Biochemist: What surface of the target does this minibinder cover?

Structural biologist: A patch of strands and adjoining loops on a DUF3168 domain-containing protein from Treponema. The 70-residue binder lies against it with helices 1 and 3. All structures and outcomes here are computed predictions rather than measurements.

Biochemist: The target sequence is: MRKALYDALKEIAEVYNTGRTQKIKGKPFLILSFDAEIKTRMGNWTTFSVFVFCEAGDLSSLDETCDEVIKALDKEVLHRVEDATSFVVNYTGCGTEYVEDEFSAVAKQLHFRIPSFGRDFM

The starting binder is: SDLREALLLLDQVFQAAYENRIGPFYKHAQQLSDVLDRIEASDDEAAKVVAAIIRAELDRIKAQIELDNS

The predicted pose of the binder on its target:
């Protein structure tokens, strides 16, 4: 599922993972970060975030890029590269806008979840 | 598509079950079952494979709720 998400997002902006050593080449850019899995007796979700970074002070580009990410993922069916099995992504909300000094950027975190089949977790 | 609808309903079934909202759970579960019936009656073999997996998950959740309420 990570590769399918990367492929869906790469048309919007350059996509990085949290553990990558690649240098960020410019703005806007995205960081794809998988969060904790939510496991319950009734069902399971994989959760992930897309962090959106735009030029400092460019709140219009931040809003537009966030909308593009949401449109690309929310309620969309994607296919795992390994076996072509289907999954759906649901947008669940966002964090507040913030300034990220490391990248001289304005940023926002977008939250997503994927209902997963039991064997994907156990 | 019917597969998209089924996957979205599965998310709602999970949420209702997680919140212990029995009324919404059975409503969403019935809607999901109806969509799965349509997929299983179709010519889309790839969608039928996914529908069978979704139905197994739905049946497991129903069984768990019956145990919890017994």
């Amino acid at each position: 599922m990570r590769k399918a998400l990367y492929d869906a997002l790469k048309e919007i902006a350059e996509v990085y993972n949290t553990g990558r050593t690649q240098k960020i080449k410019g703005k806007p850019f995205l960081i794809l970060s998988f969060d904790a899995e939510i496991k319950t007796r009734m069902g399971n979700w994989t959760t992930f975030s897309v962090f959106v970074f735009c030029e400092a002070g460019d709140l219009s580009s931040l809003d537009e890029t966030c909308d593009e990410v949401i449109k690309a993922l929310d309620k969309e069916v994607l296919h795992r590269v390994e076996d072509a099995t289907s999954f759906v992504v649901n947008y669940t909300g966002c964090g507040t806008e913030y300034v990220e000094d490391e990248f001289s950027a304005v940023a926002k975190q977008l939250h997503f979840r994927i209902p997963s089949f039991g064997r994907d977790f156990m | 598509s019917d597969l998209r609808e089924a996957l979205l309903l599965l998310d709602q079934v999970f949420q209702a079950a997680y919140e212990n909202r029995i009324g919404p759970f059975y409503k969403h579960a019935q809607q999901l079952s109806d969509v799965l019936d349509r997929i299983e009656a179709s010519d889309d073999e790839a969608a039928k494979v996914v529908a069978a997996i979704i139905r197994a998950e739905l049946d497991r959740i129903k069984a768990q709720i019956e145990l919890d309420n017994s």

Each mutant is built on the running best and compared with it. What does L7→Y do in the binder?

Structural biologist: It is predicted to be harmful. L7, in helix 1, rests against the target's V77, F87 and V88. Tyrosine may be too bulky or polar for that hydrophobic patch, but the mutant has no reliable pose to inspect.

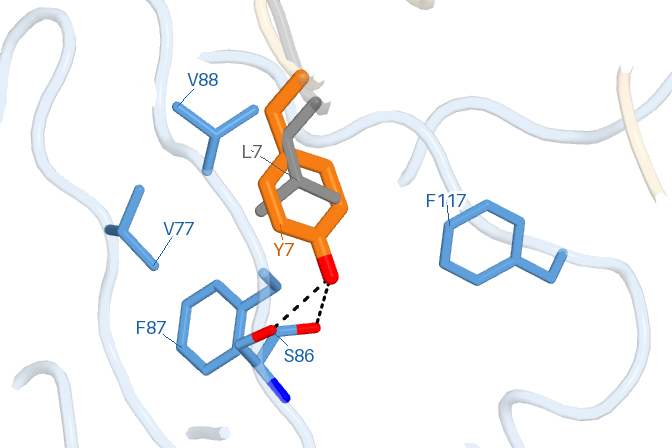
L7→Y near target V77, F87 and V88, with the old side chain gray, the new one orange and target residues blue. Each close-up shows one of several predicted models, with close polar atoms joined by dashes; the text follows the consensus of the predictions, so the two can differ.

Biochemist: And next door, L8→K?

Structural biologist: The modelled interaction gets weaker. L8 touches the target's K75 and V88, whereas the lysine mutant cannot be placed confidently. A positive charge beside K75 may be repelled.

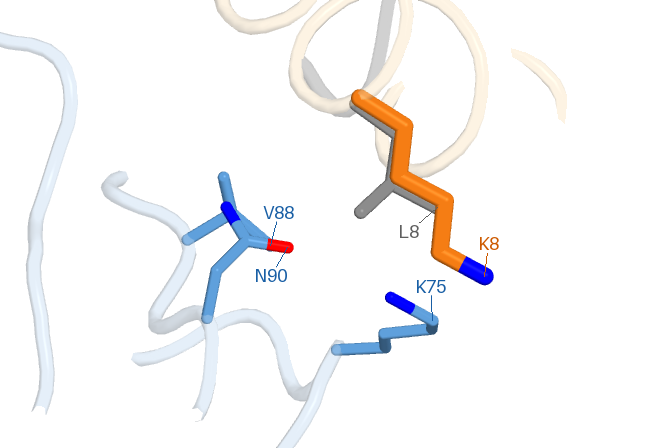
L8→K, laid onto the earlier design's pose, near target K75, V88 and N90.

Biochemist: What about L8→Q?

Structural biologist: That is also computed to be unfavorable, with an uncertain pose. Glutamine is neutral, so repulsion cannot explain both results. Losing leucine's hydrophobic contact with target K75 and V88 could.

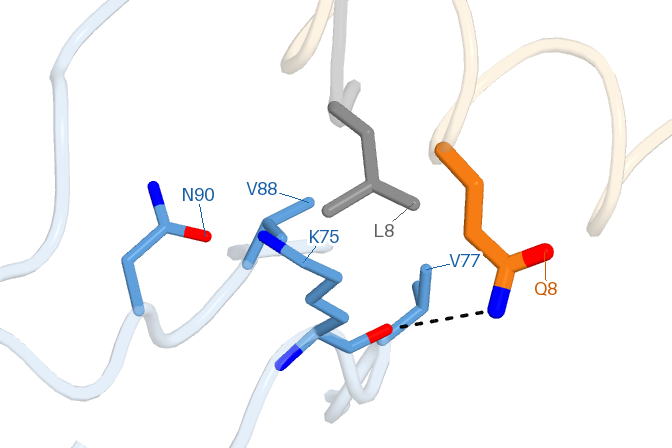
L8→Q beside target K75, V77 and V88.

Biochemist: How does I53→H fare, in helix 3?

Structural biologist: It is predicted to strengthen binding greatly, and becomes the running best. Histidine, a more polar ring, touches target F117 just as isoleucine does. The binder's L7 also reaches F117, while its Y18 leaves target W45. These small changes do not explain so large a gain.

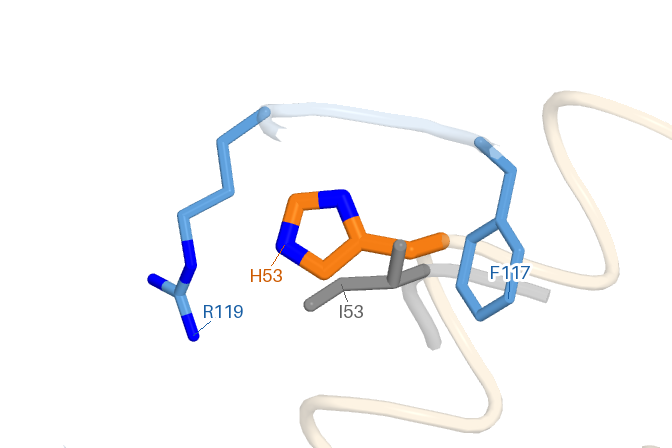
I53→H with target F117 and R119.

Biochemist: What happens with F14→E in helix 1?

Structural biologist: This mutant is far less likely to bind, by the model. F14 lies against the target's G43, N44, W45 and P115. Glutamate yields no dependable pose, plausibly because it puts a charge where a nonpolar ring fits.

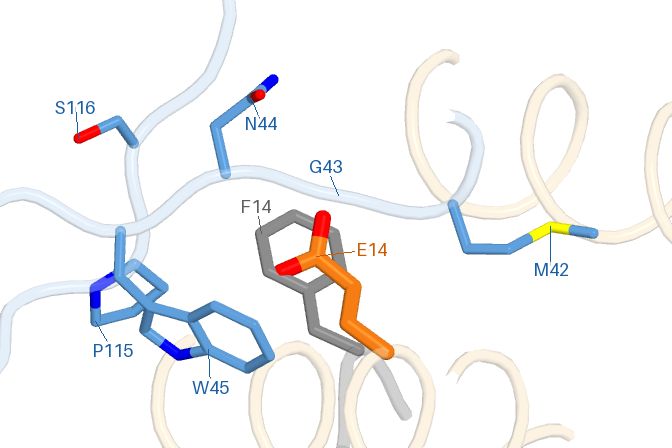
F14→E, overlaid on the earlier design's pose, near target G43, N44, W45 and P115.

Biochemist: And A17→G, a turn further along?

Structural biologist: It is predicted to weaken binding. Alanine's methyl meets target M42, which glycine only grazes. Binder Y18 regains target W45, but binder H53 and Q64 lose target F117 and M42, respectively. Glycine may also loosen the helix.

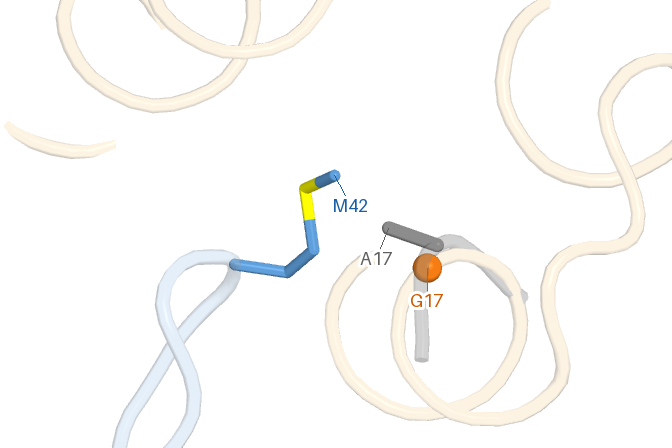
A17→G beside target M42.

Biochemist: What does D11→N do?

Structural biologist: The modelled interaction gets stronger, so it joins H53 in the running best. D11, in helix 1, has a hydrogen bond to target W45, a salt bridge to R113 and contact with P115. The neutral asparagine instead touches target V88 and hydrogen-bonds to N90, and the pose shifts. Binder R4 trades the backbone of target K75 for a salt bridge with E76. Binder L8 and F14 gain target V77 and M42, respectively, while L7 leaves target F87 and V88. The benefit may come from this whole rearrangement.

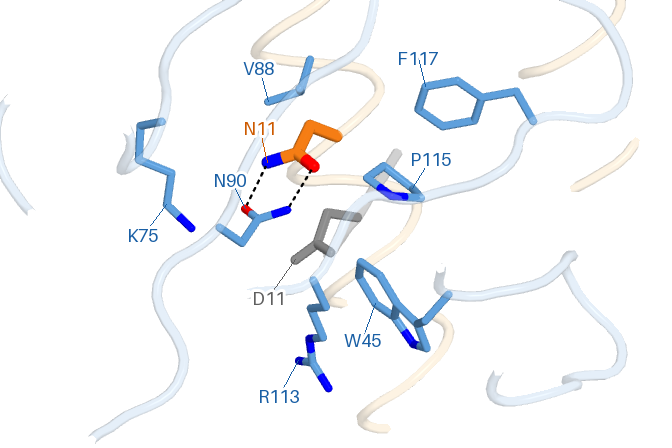
D11→N among target W45, V88, N90 and R113.

Biochemist: How about F14→T?

Structural biologist: It is computed to be strongly unfavorable. F14 now spans the target's M42, G43, W45, P115 and F117, and threonine keeps only W45. It is probably too small to fill the space.

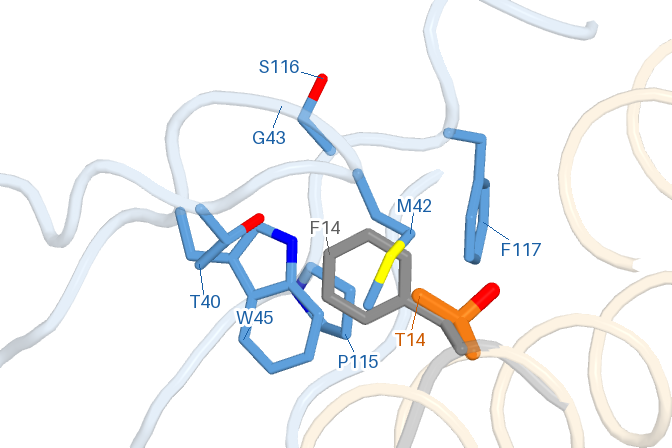
F14→T among target M42, W45, P115 and F117.

Biochemist: And L8→A?

Structural biologist: The modelled interaction gets much weaker. L8 now leans on target V77, which a lone methyl may not reach, although the mutant's placement is uncertain.

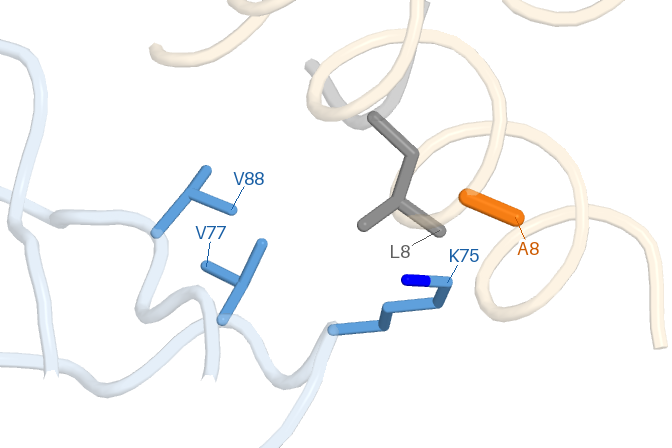
L8→A near target K75, V77 and V88.

Biochemist: What about L8→F?

Structural biologist: That too is predicted to be very harmful, and no trustworthy pose emerges. Phenylalanine is hydrophobic, so leucine's shape against target V77 seems to matter as well.

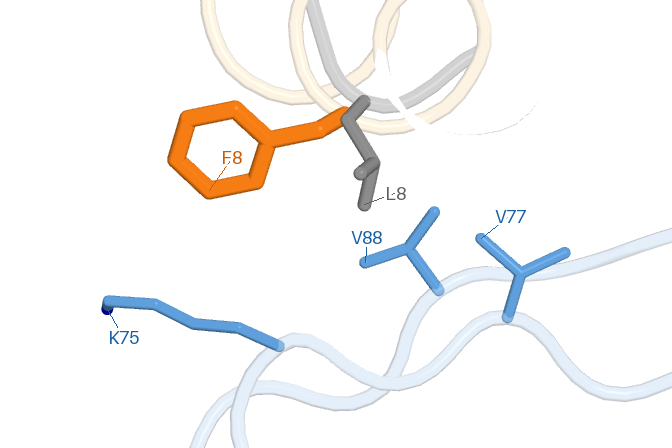
L8→F with target K75, V77 and V88.

Biochemist: In helix 3, what does I54→D do?

Structural biologist: The mutant is less likely to bind, by the model. Isoleucine's contact with target F121 gives way to a salt bridge with R119, and binder E57 loses its hydrogen bond to the backbone of target G118. The new charge pair apparently does not repay those losses.

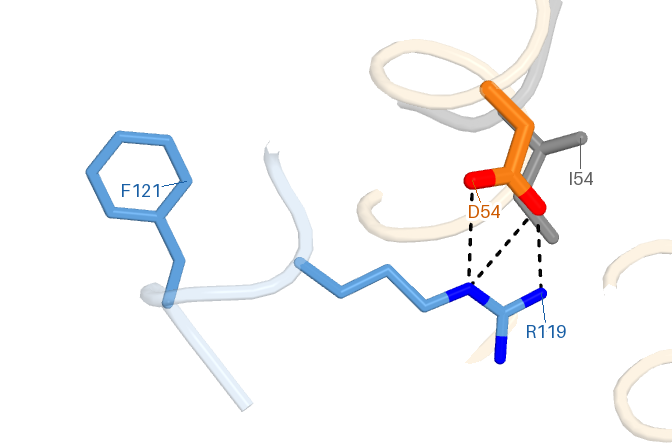
I54→D beside target R119 and F121.

Biochemist: And I65→Y, further along that helix?

Structural biologist: It is predicted to be helpful, and is carried forward with H53 and N11. Both side chains touch target M42, so the contacts alone do not explain the gain. An aromatic ring may offer methionine a better surface.

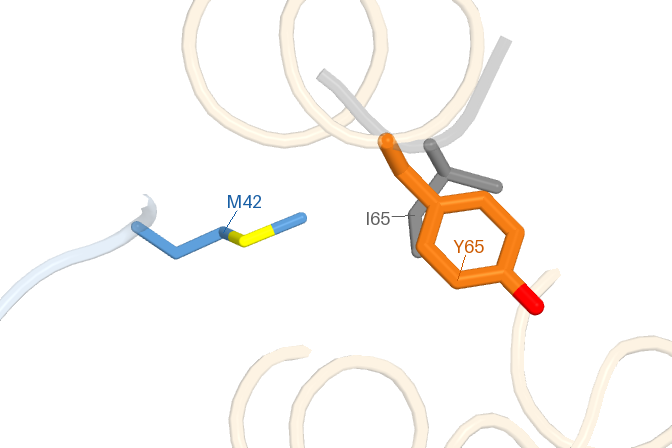
I65→Y next to target M42.

Biochemist: What happens with L7→D?

Structural biologist: It is predicted to weaken binding sharply. L7 now sits against target V77 and F121, whereas aspartate touches T85 and hydrogen-bonds to S86. The binder also loses links to target R113, G118 and R119. Together with the tyrosine result, this suggests a need for a moderately sized nonpolar residue.

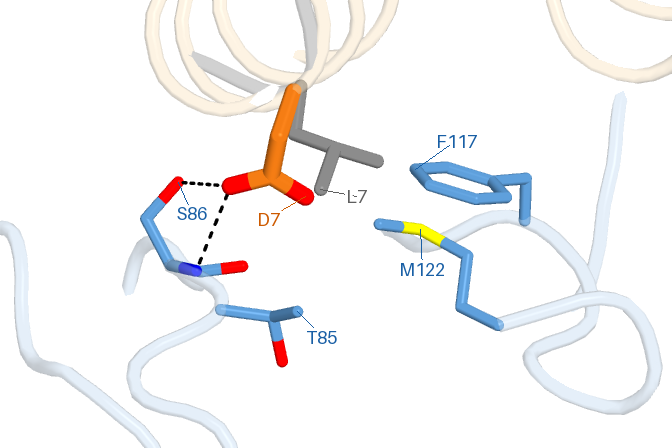
L7→D, with the old binder laid onto the new pose, near target T85 and S86.

Biochemist: How does R4→F fare, early in helix 1?

Structural biologist: It is computed to be unfavorable. Arginine's salt bridge with target E76 is replaced by ring contacts with V77 and H79. Here the charge pair appears to be worth more than the packing.

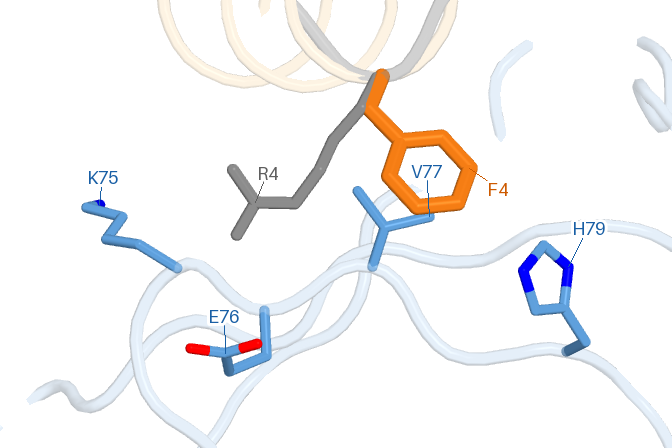
R4→F near target E76, V77 and H79.

Biochemist: And L10→Q, in the same helix?

Structural biologist: The modelled interaction gets weaker. Leucine touches target F117 and F121, but glutamine keeps only F117, and binder L7 loses F121 too. A polar amide probably suits these aromatic rings less well.

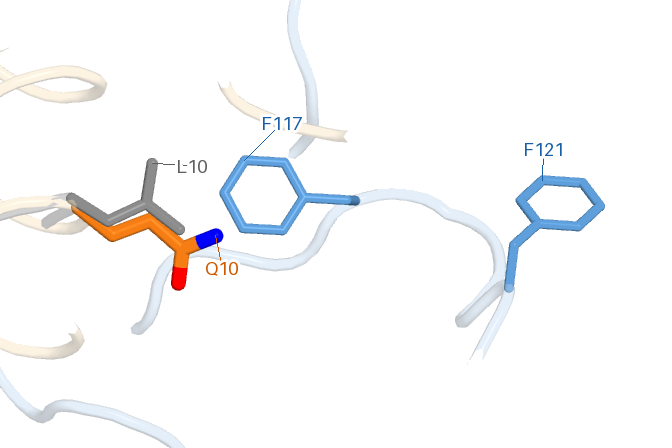
L10→Q with target F117 and F121.

Biochemist: What about Q64→W, in helix 3?

Structural biologist: That is predicted to be harmful. Tryptophan keeps glutamine's contacts with target R41 and M42, but binder R60 loses its hydrogen bond to the M42 backbone, and binder F14 leaves target G43. The large ring may unsettle its neighbours, despite contacts gained along helix 1.

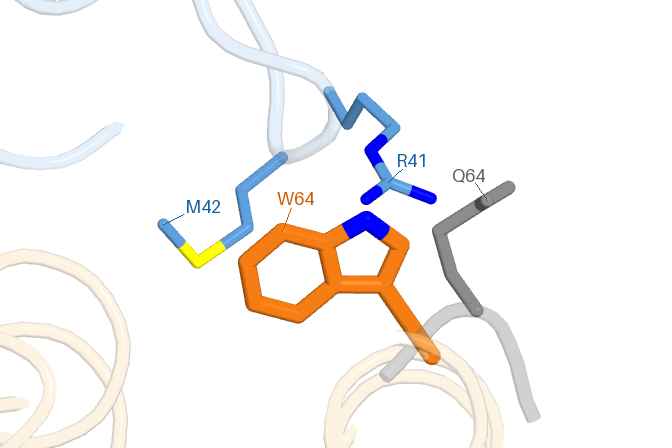
Q64→W beside target R41 and M42.

Biochemist: What does L8→W do?

Structural biologist: By the model, this mutant is much less likely to bind. Leucine touches target K75 and V77, while tryptophan touches K75 and V88, and binder L7 also loses V77. The extra bulk may push the helix off that valine.

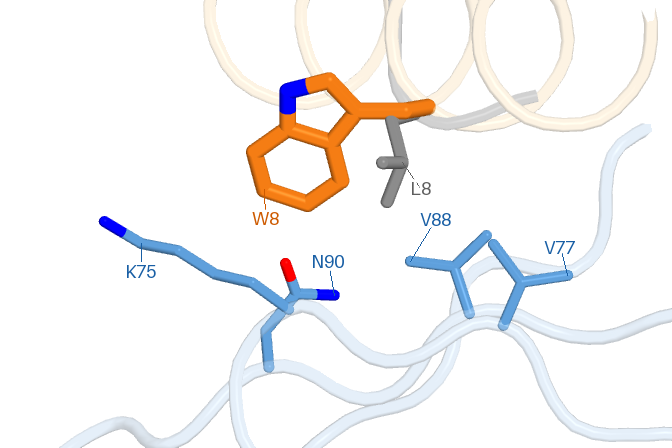
L8→W among target K75, V77 and V88.

Biochemist: And F14→Y?

Structural biologist: It is computed to be highly unfavorable. Tyrosine keeps target W45, P115 and F117 and adds a hydrogen bond to the S116 backbone, yet loses M42 and G43. Even an added hydroxyl seems to disturb the ring's fit.

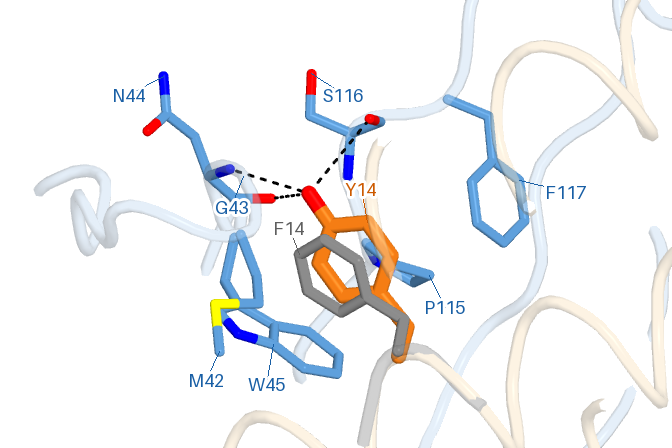
F14→Y among target M42, G43, W45, P115, S116 and F117.

Biochemist: Which design is best overall?

Structural biologist: The one carrying D11→N + I53→H + I65→Y. It is predicted to bind far better than the start, with a confidently modelled interface.

Its sequence is: SDLREALLLLNQVFQAAYENRIGPFYKHAQQLSDVLDRIEASDDEAAKVVAAHIRAELDRIKAQYELDNS

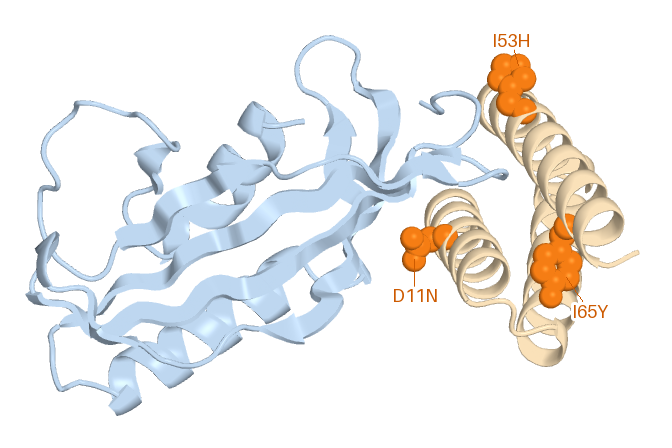
The final complex, with the target pale blue, the binder pale orange and side chains that differ from the start as orange spheres.

Biochemist: So what does this target want from a binder?

Structural biologist: The predictions favor a closely fitted hydrophobic face on helix 1: phenylalanine at 14 against target M42, W45, P115 and F117, leucines at 7, 8 and 10 across target V77, F117 and F121, and alanine over glycine at 17. Alongside these, they favor arginine at 4 for target E76 and asparagine at 11 for target N90.

On helix 3, they favor histidine at 53, which in the final model hydrogen-bonds to target R119, and isoleucine at 54 against target F121. Around target M42, they prefer glutamine at 64 and tyrosine at 65.

They argue against polar or charged replacements at 7, 8, 10, 14 and 54, smaller or larger side chains at 8 and 14, phenylalanine at 4 and tryptophan at 64. In these models, a new hydrogen bond or salt bridge does not make up for lost packing at 7, 14 or 54.